Shaping a nanobody against a Listeria DUF600 protein

The surface this nanobody covers, on a DUF600 family protein from Listeria, spans a helix near the N terminus, the end of another helix, nearby loops and an exposed strand edge. All structures and binding outcomes here come from computation rather than measurement.

Target sequence: MFDLKEFHEKQNNIIRELIQLAIDMFPEKNMADKIYVYGNMEESYFYNVLFEYQGRVFQKEDLFNQLGISKDIVSERVTNSLSEGNDNLIALKQEYLITNQQPPESIKLVYNSQTGQMSMYINYDKVTTMEYSKRADFLKWKQELNEEISKS

Starting nanobody: QVQLVESGGGLVQPGGSLRLSCAASGFTFYIETNNYMGWFRQAPGQGLEAVAAINYDGVNTYYADSVKGRFTISRDNSKNTLYLQMNSLRAEDTAVYYCAALVLPLKYDDGPKEYWGQGTLVTVSS

Predicted structure:
Amino acid sequence: MFDLKEFHEKQNNIIRELIQLAIDMFPEKNMADKIYVYGNMEESYFYNVLFEYQGRVFQKEDLFNQLGISKDIVSERVTNSLSEGNDNLIALKQEYLITNQQPPESIKLVYNSQTGQMSMYINYDKVTTMEYSKRADFLKWKQELNEEISKS
Amino acid sequence: QVQLVESGGGLVQPGGSLRLSCAASGFTFYIETNNYMGWFRQAPGQGLEAVAAINYDGVNTYYADSVKGRFTISRDNSKNTLYLQMNSLRAEDTAVYYCAALVLPLKYDDGPKEYWGQGTLVTVSS
């Protein structure tokens, strides 16, 4: 029997962890105004994050450099969070499969550090090809986010 | 706050059709991703039965075996409205029908939220 309430609880726990893993990349406290989580589950798993800081969206390495945070301090944190992020994407896909649901091909999470608000966007269509990688799709999202910020 | 208001219930003969609507409102309810809405029913003297459910994108649906092929769940996210098309109605479909929503929380520290309507009566009598 499909238990919708149990599915939602497990999904919520995974989504919270995906966001927390991005927060855990910072050595002391989350410095980002917003966190953007990209998860792609097309045949293999690709977890990555973007940070909005002072009106611009950065890849994690670029934000840490902007903040003067040493790569040596964050390197292990980033590696661990990316690994655990992939594990959480595996768990998420399994929750869809064991409940006889069509799993997403990719998800995008938006977390506002100031308000605690979060949202999730799901895509059920493959976007990657031999010529268009998961990383390319992730970086396209960064570009789109910066364009949207420029219009407001 | 989220509110769910059902409409479209009434008296219908066996073999007839009804379309139930559930209007959803509230600032937090329109989260574009990954909520489920559904219809539950309770016949006199019976427990609550899940009838049908649909996720935000309409990709994933559920139907109770007793209604498969006769009922169709759909949603129009631009109007924040859930529908249940009930065809080939039978006496055993007589119940109060409730609209429900399971929604991801707006806030990181909140748990999943569950909202219910007041119900609309469907009576199928010969």

The binder's CDR1 and CDR2 loops sit around target Gln101 and Tyr124, while CDR3 runs along the first helix and the strand edge. Each round alters the best design so far and is compared with it. Only improvements are carried forward.

Do phenylalanine in place of Leu104, leucine in place of Lys107 and alanine in place of Pro112 compromise binding? Yes, predicted binding is weaker. Beforehand, CDR3's Leu104 and Pro112 rest against target Asn12, and Lys107 grazes the strand edge. The variant cannot be placed reliably, so the cause stays open.

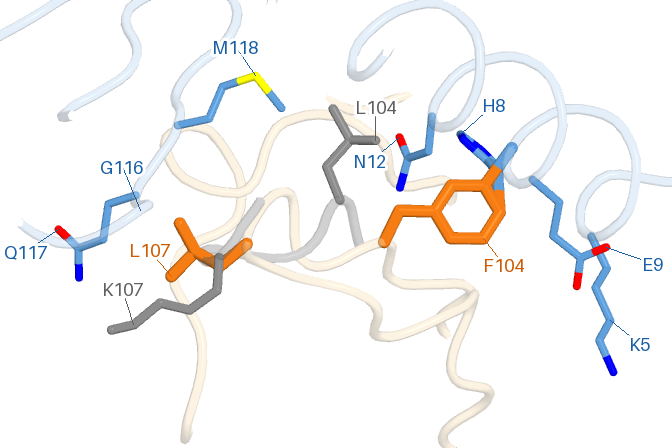
Phenylalanine in place of Leu104 and leucine in place of Lys107, with old side chains gray, new ones orange and target residues, including Asn12 and Met118, blue. The close-ups each come from a single predicted structure, whose polar contacts are dashed; the text follows the consensus of the predictions, so the two can differ.

Is glutamate in place of Leu106 positive, negative or neutral for affinity? Strongly positive, the prediction says, and the change is kept. Either residue bonds backbone to backbone with target Met118, while binder Val103 and Leu104 gain contacts with target His8. Glutamate may help CDR3 settle, though its own contacts do not explain the gain.

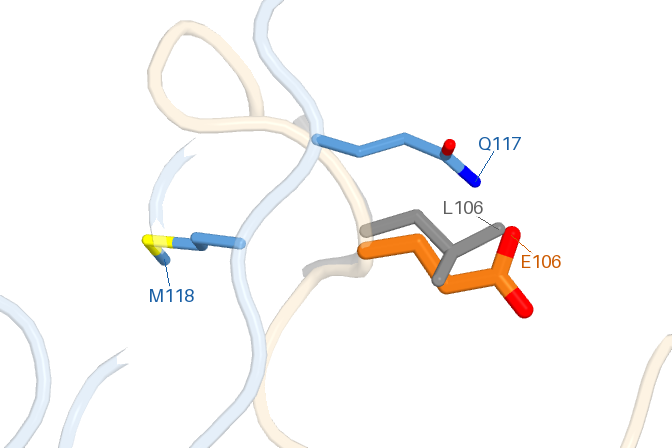
Glutamate in place of Leu106, beside target Gln117 and Met118.

Suppose the binder has leucine in place of Tyr36 and asparagine in place of Asp109. Is it a poorer binder? Yes, a far poorer one in the model. CDR1's Tyr36 lies against target Leu4 and Phe7 and hydrogen-bonds to Gln101; leucine hardly reaches that greasy patch and cannot make the bond. Position 109 skims target Arg16 either way, so losing tyrosine is the likelier cause.

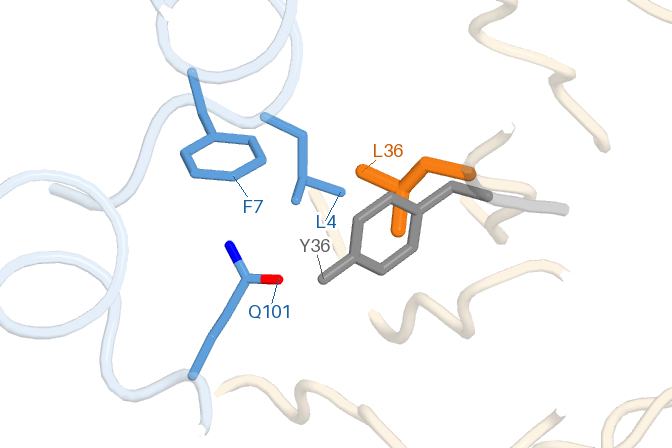
Leucine in place of Tyr36, with target Leu4, Phe7 and Gln101.

Imagine threonine in place of Asn60, isoleucine in place of Tyr108 and tyrosine in place of Asp109. How does affinity compare? It is predicted to be much lower, with no dependable bound structure. Binder Asn60 normally bonds to the backbone of target Gln102, and Tyr108 nestles among target Arg16, Ile19, Tyr111 and Met118. Either loss could be costly, as could the added bulk at 109.

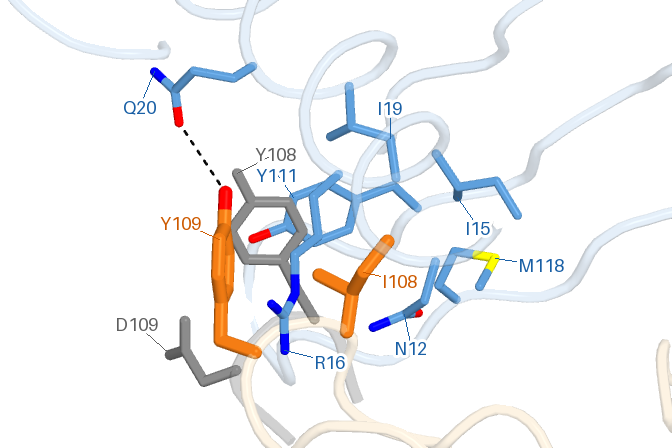
Isoleucine in place of Tyr108 and tyrosine in place of Asp109, near target Arg16, Ile19 and Tyr111.

Does tyrosine in place of Lys107 compromise binding? Yes, predicted binding falls steeply. The lysine leans on target Gly116, and the variant finds no convincing placement. That modest contact does not explain so large a drop.

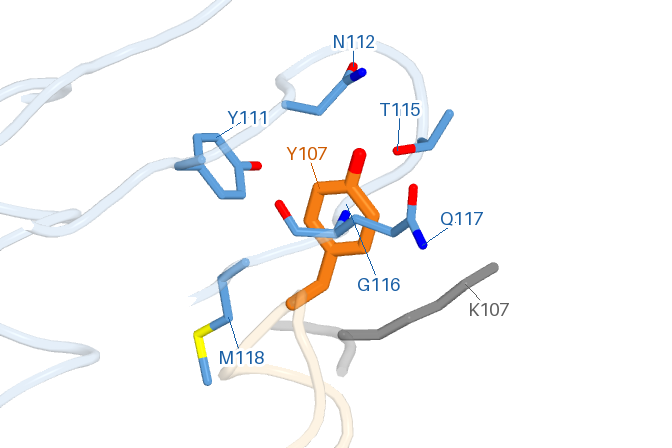
Tyrosine in place of Lys107, overlaid on the earlier pose beside target Gly116 and Gln117.

How do isoleucine in place of Thr61, leucine in place of Tyr62 and glycine in place of Asp109 rate for affinity? Positive, as computed, and all are kept. In CDR2, Leu62 retains the contact with target Phe2 and adds Gln101. Position 61 has no stable partner, and 109 still only brushes target Arg16. Leucine may fit this corner better, but its share cannot be separated.

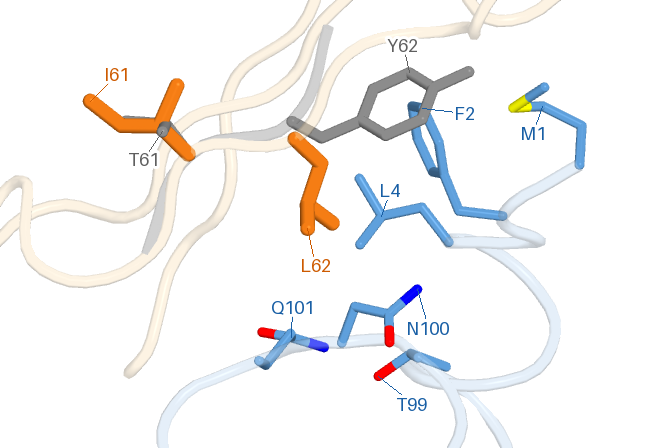
Leucine in place of Tyr62 and isoleucine in place of Thr61, with target Phe2 and Gln101.

With alanine in place of Gly111, would the nanobody bind more poorly? No, it is expected to bind about as well, and glycine stays. Both residues merely graze target Asn12, so an extra methyl group probably has little to act on.

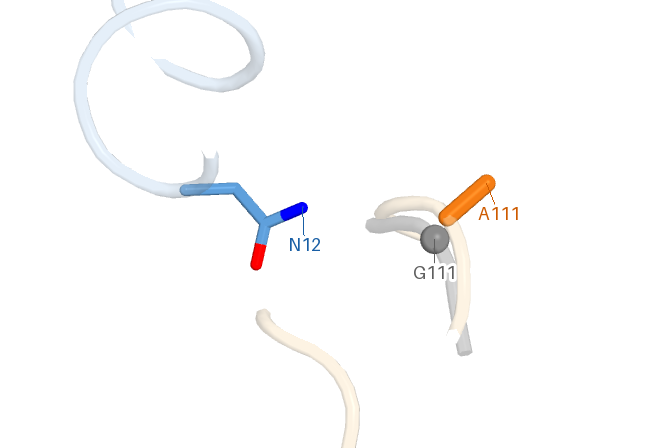
Alanine in place of Gly111, near target Asn12.

Picture isoleucine in place of Val103, glutamine in place of Pro105 and arginine in place of Glu114. Where does affinity land? Far lower, by prediction, and the binding position is uncertain. Previously, Val103's backbone bonds to target His8, Pro105 meets target Asn12 and Met118, and Glu114 forms a salt bridge with target Lys5. Arginine might repel that lysine, though the other changes may also contribute.

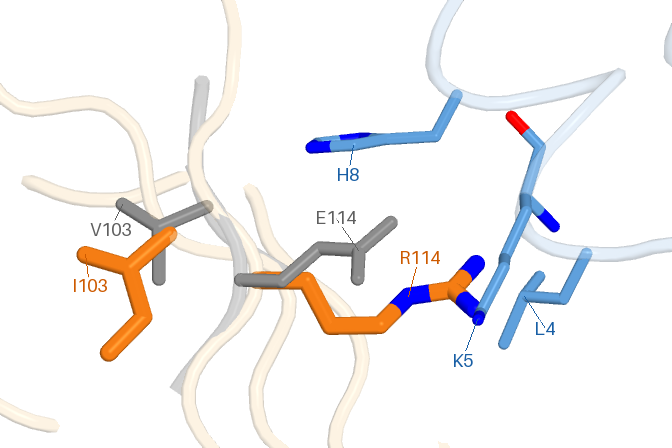
Arginine in place of Glu114 and isoleucine in place of Val103, overlaid on the earlier pose by target Lys5 and His8.

Is binding compromised by asparagine in place of Glu32, isoleucine in place of Val59 and threonine in place of Leu104? No, modelled binding is about the same, so none is adopted. Positions 32 and 59 keep their partners. Thr104 trades packing against target His8 and Asn12 for hydrogen bonding to His8, perhaps an even exchange.

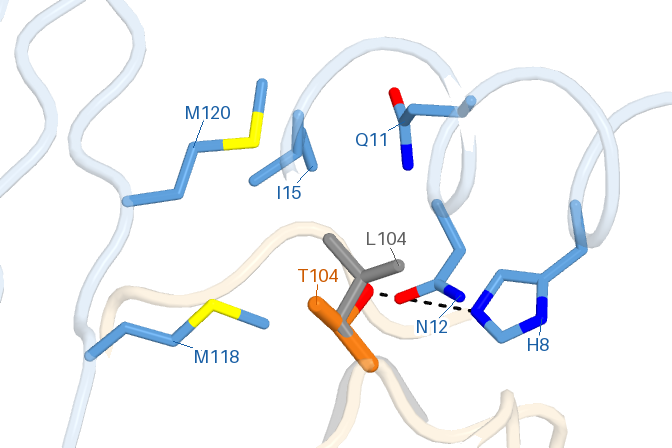
Threonine in place of Leu104, with target His8 and Asn12.

Are glutamate in place of Lys107, glutamate in place of Tyr108 and aspartate in place of Glu114 positive, negative or neutral? Strongly negative for predicted affinity, with no trustworthy structure. A charged side chain probably suits Tyr108's site by target Ile19 and Met118 poorly, and the shorter aspartate may struggle to reach target Lys5.

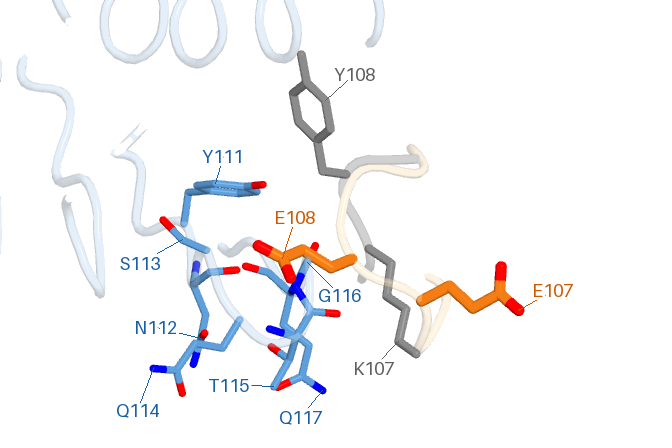
Glutamate in place of both Tyr108 and Lys107, overlaid on the earlier pose near target Tyr111 and Gly116.

Suppose there is leucine in place of both Glu32 and Pro105. Is the binder poorer? Yes, it is predicted to be. Position 32 lets go of target Tyr121. Leu105 adds contact with target Arg16, but binder Tyr108 loses its bond to that residue's backbone. Proline's rigid ring may help hold CDR3 in shape.

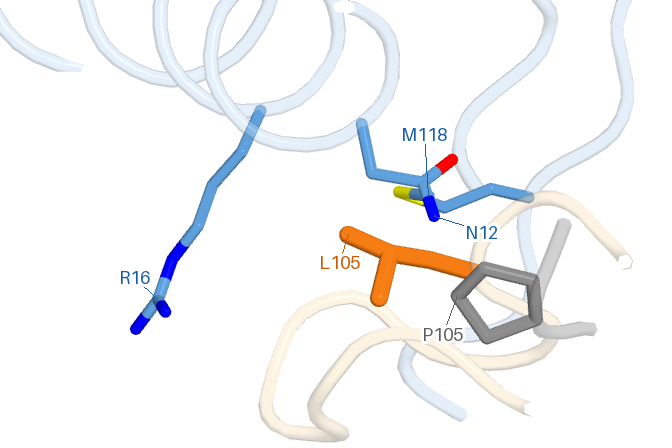
Leucine in place of Pro105, with target Asn12, Arg16 and Met118.

How would a version with serine in place of Asn34 and tyrosine in place of Leu104 compare? Its computed affinity is lower. Tyr104 spreads farther, reaching target Gln11, Ile15, Met118 and Met120. Ser34 bonds through its backbone to target His8 but gives up asparagine's bond to target Tyr96 and packing against Ile122. Those losses may outweigh the added contact, or the larger ring may fit awkwardly.

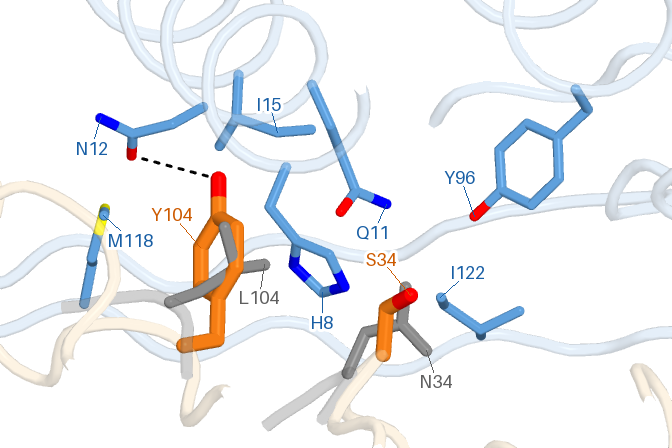
Tyrosine in place of Leu104 and serine in place of Asn34, with target Asn12, Tyr96 and Ile122.

Do arginine in place of Tyr36, asparagine in place of Pro105 and valine in place of Gly111 compromise binding? Yes, severely in the prediction, which yields no reliable complex. Arginine would bring charge to the nonpolar target Leu4 and Phe7, where tyrosine's ring sits. Replacing proline and glycine could also reshape CDR3 near target Asn12.

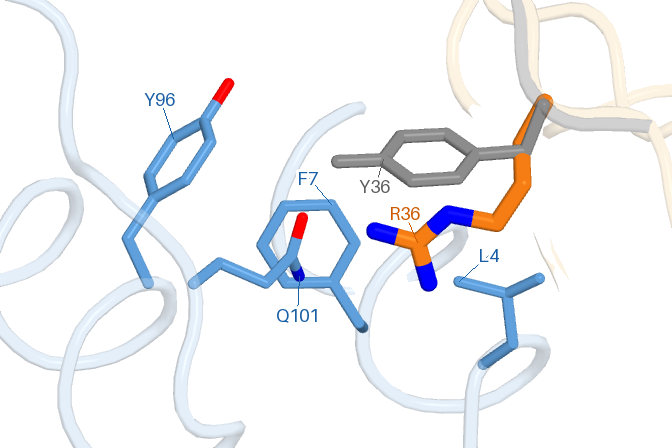
Arginine in place of Tyr36, overlaid on the earlier pose by target Leu4, Phe7 and Gln101.

How do serine in place of Tyr36 and glutamine in place of Leu104 rate? Strongly negative for expected affinity, and the placement is unclear. Serine is probably too short to span target Leu4, Phe7 and Gln101 as tyrosine does. Glutamine may also disturb packing against target His8 and Asn12.

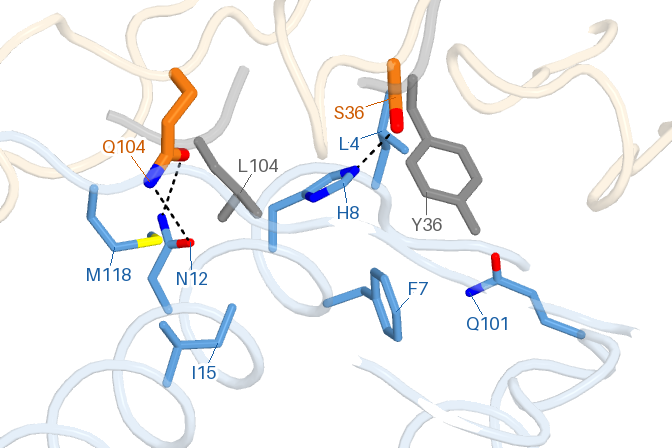
Serine in place of Tyr36 and glutamine in place of Leu104, with target Phe7, His8 and Gln101.

Given methionine in place of Asp57 and tyrosine in place of Lys107, would the binder be poorer? No, it is predicted to be better, and both are kept. Glancing contacts become closer ones: Met57 lies against target Tyr124, and Tyr107 against target Gly116 and Gln117. The same tyrosine fares badly alone in an earlier round, so its effect may depend on Met57 or the changes at 61, 62 and 109.

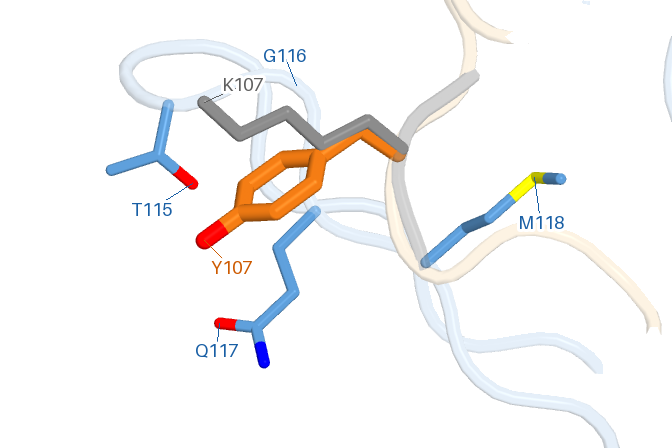
Tyrosine in place of Lys107, beside target Gly116 and Gln117.

Imagine leucine in place of Val59, valine in place of Leu62 and threonine in place of Tyr107. How does affinity compare? It is modelled as much lower. Position 59 loses target Gln102, and Thr107 only skims the strand edge, while Val62 keeps its partners. Looser packing in both CDR2 and CDR3 is a plausible cause.

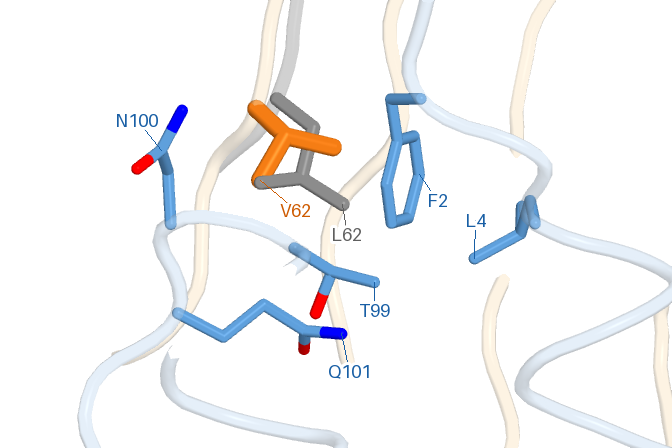
Valine in place of Leu62, with target Phe2 and Gln101.

Does binding suffer with isoleucine in place of Glu32 and phenylalanine in place of Tyr108? No, predicted binding is roughly unchanged, and neither is adopted. Position 32 loses only faint contacts. Phe108 sheds hydrogen bonds to target Arg16 and Gln20 but keeps the ring's packing and the backbone bond to target Gly116, suggesting that the ring matters more than the hydroxyl.

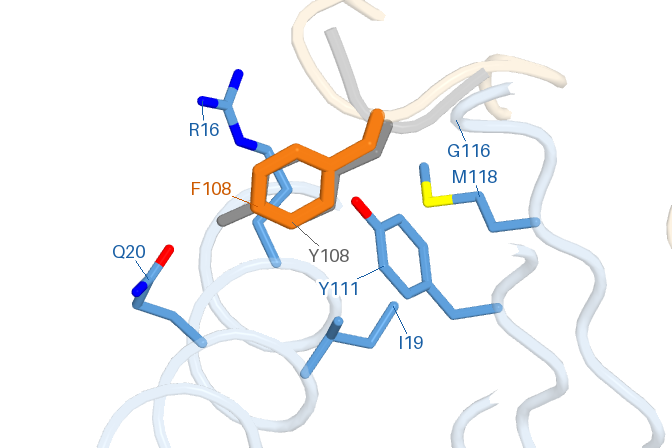
Phenylalanine in place of Tyr108, among target Arg16, Ile19, Gln20 and Tyr111.

The best design overall carries Met57, Ile61, Leu62, Glu106, Tyr107 and Gly109. It is predicted to bind far better than the start, with moderate confidence in its modelled interface.

Final sequence: QVQLVESGGGLVQPGGSLRLSCAASGFTFYIETNNYMGWFRQAPGQGLEAVAAINYMGVNILYADSVKGRFTISRDNSKNTLYLQMNSLRAEDTAVYYCAALVLPEYYGDGPKEYWGQGTLVTVSS

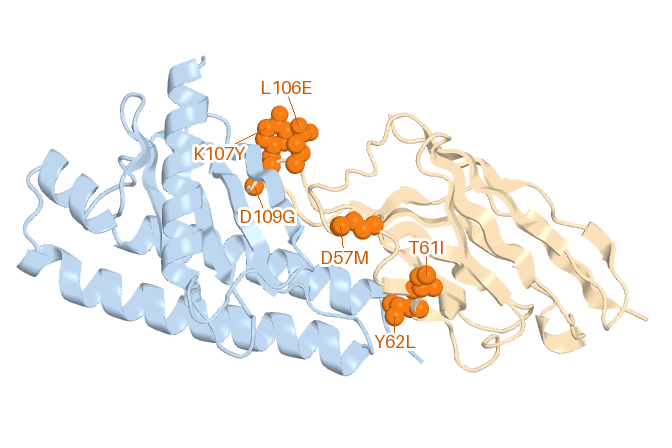
The final complex, with the target pale blue, the binder pale orange and side chains that differ from the start as orange spheres.

Against this target, the predictions favor a CDR3 whose backbone pairs with target Gly116 and Met118, with an aromatic ring at binder position 108. Glutamate at 106 is the only gain traced to a single change, and in the final design it hydrogen-bonds to target Gln117. Grouped changes suggest keeping binder Tyr36 against target Leu4, Phe7 and Gln101, the hydrogen-bonding asparagines at 34 and 60, proline at 105 and glutamate at 114 opposite target Lys5.

The predictions also lean toward nonpolar side chains at binder positions 57, 59 and 62, covering target Tyr124 and Phe2, while tyrosine at 107 depends on its company. Binder position 32 tolerates some variety, as does 104, where threonine can serve. Designs fare worse when they replace Tyr36, remove the ring at 108 or alter Pro105 or Glu114, and extra contact alone does not ensure better predicted binding.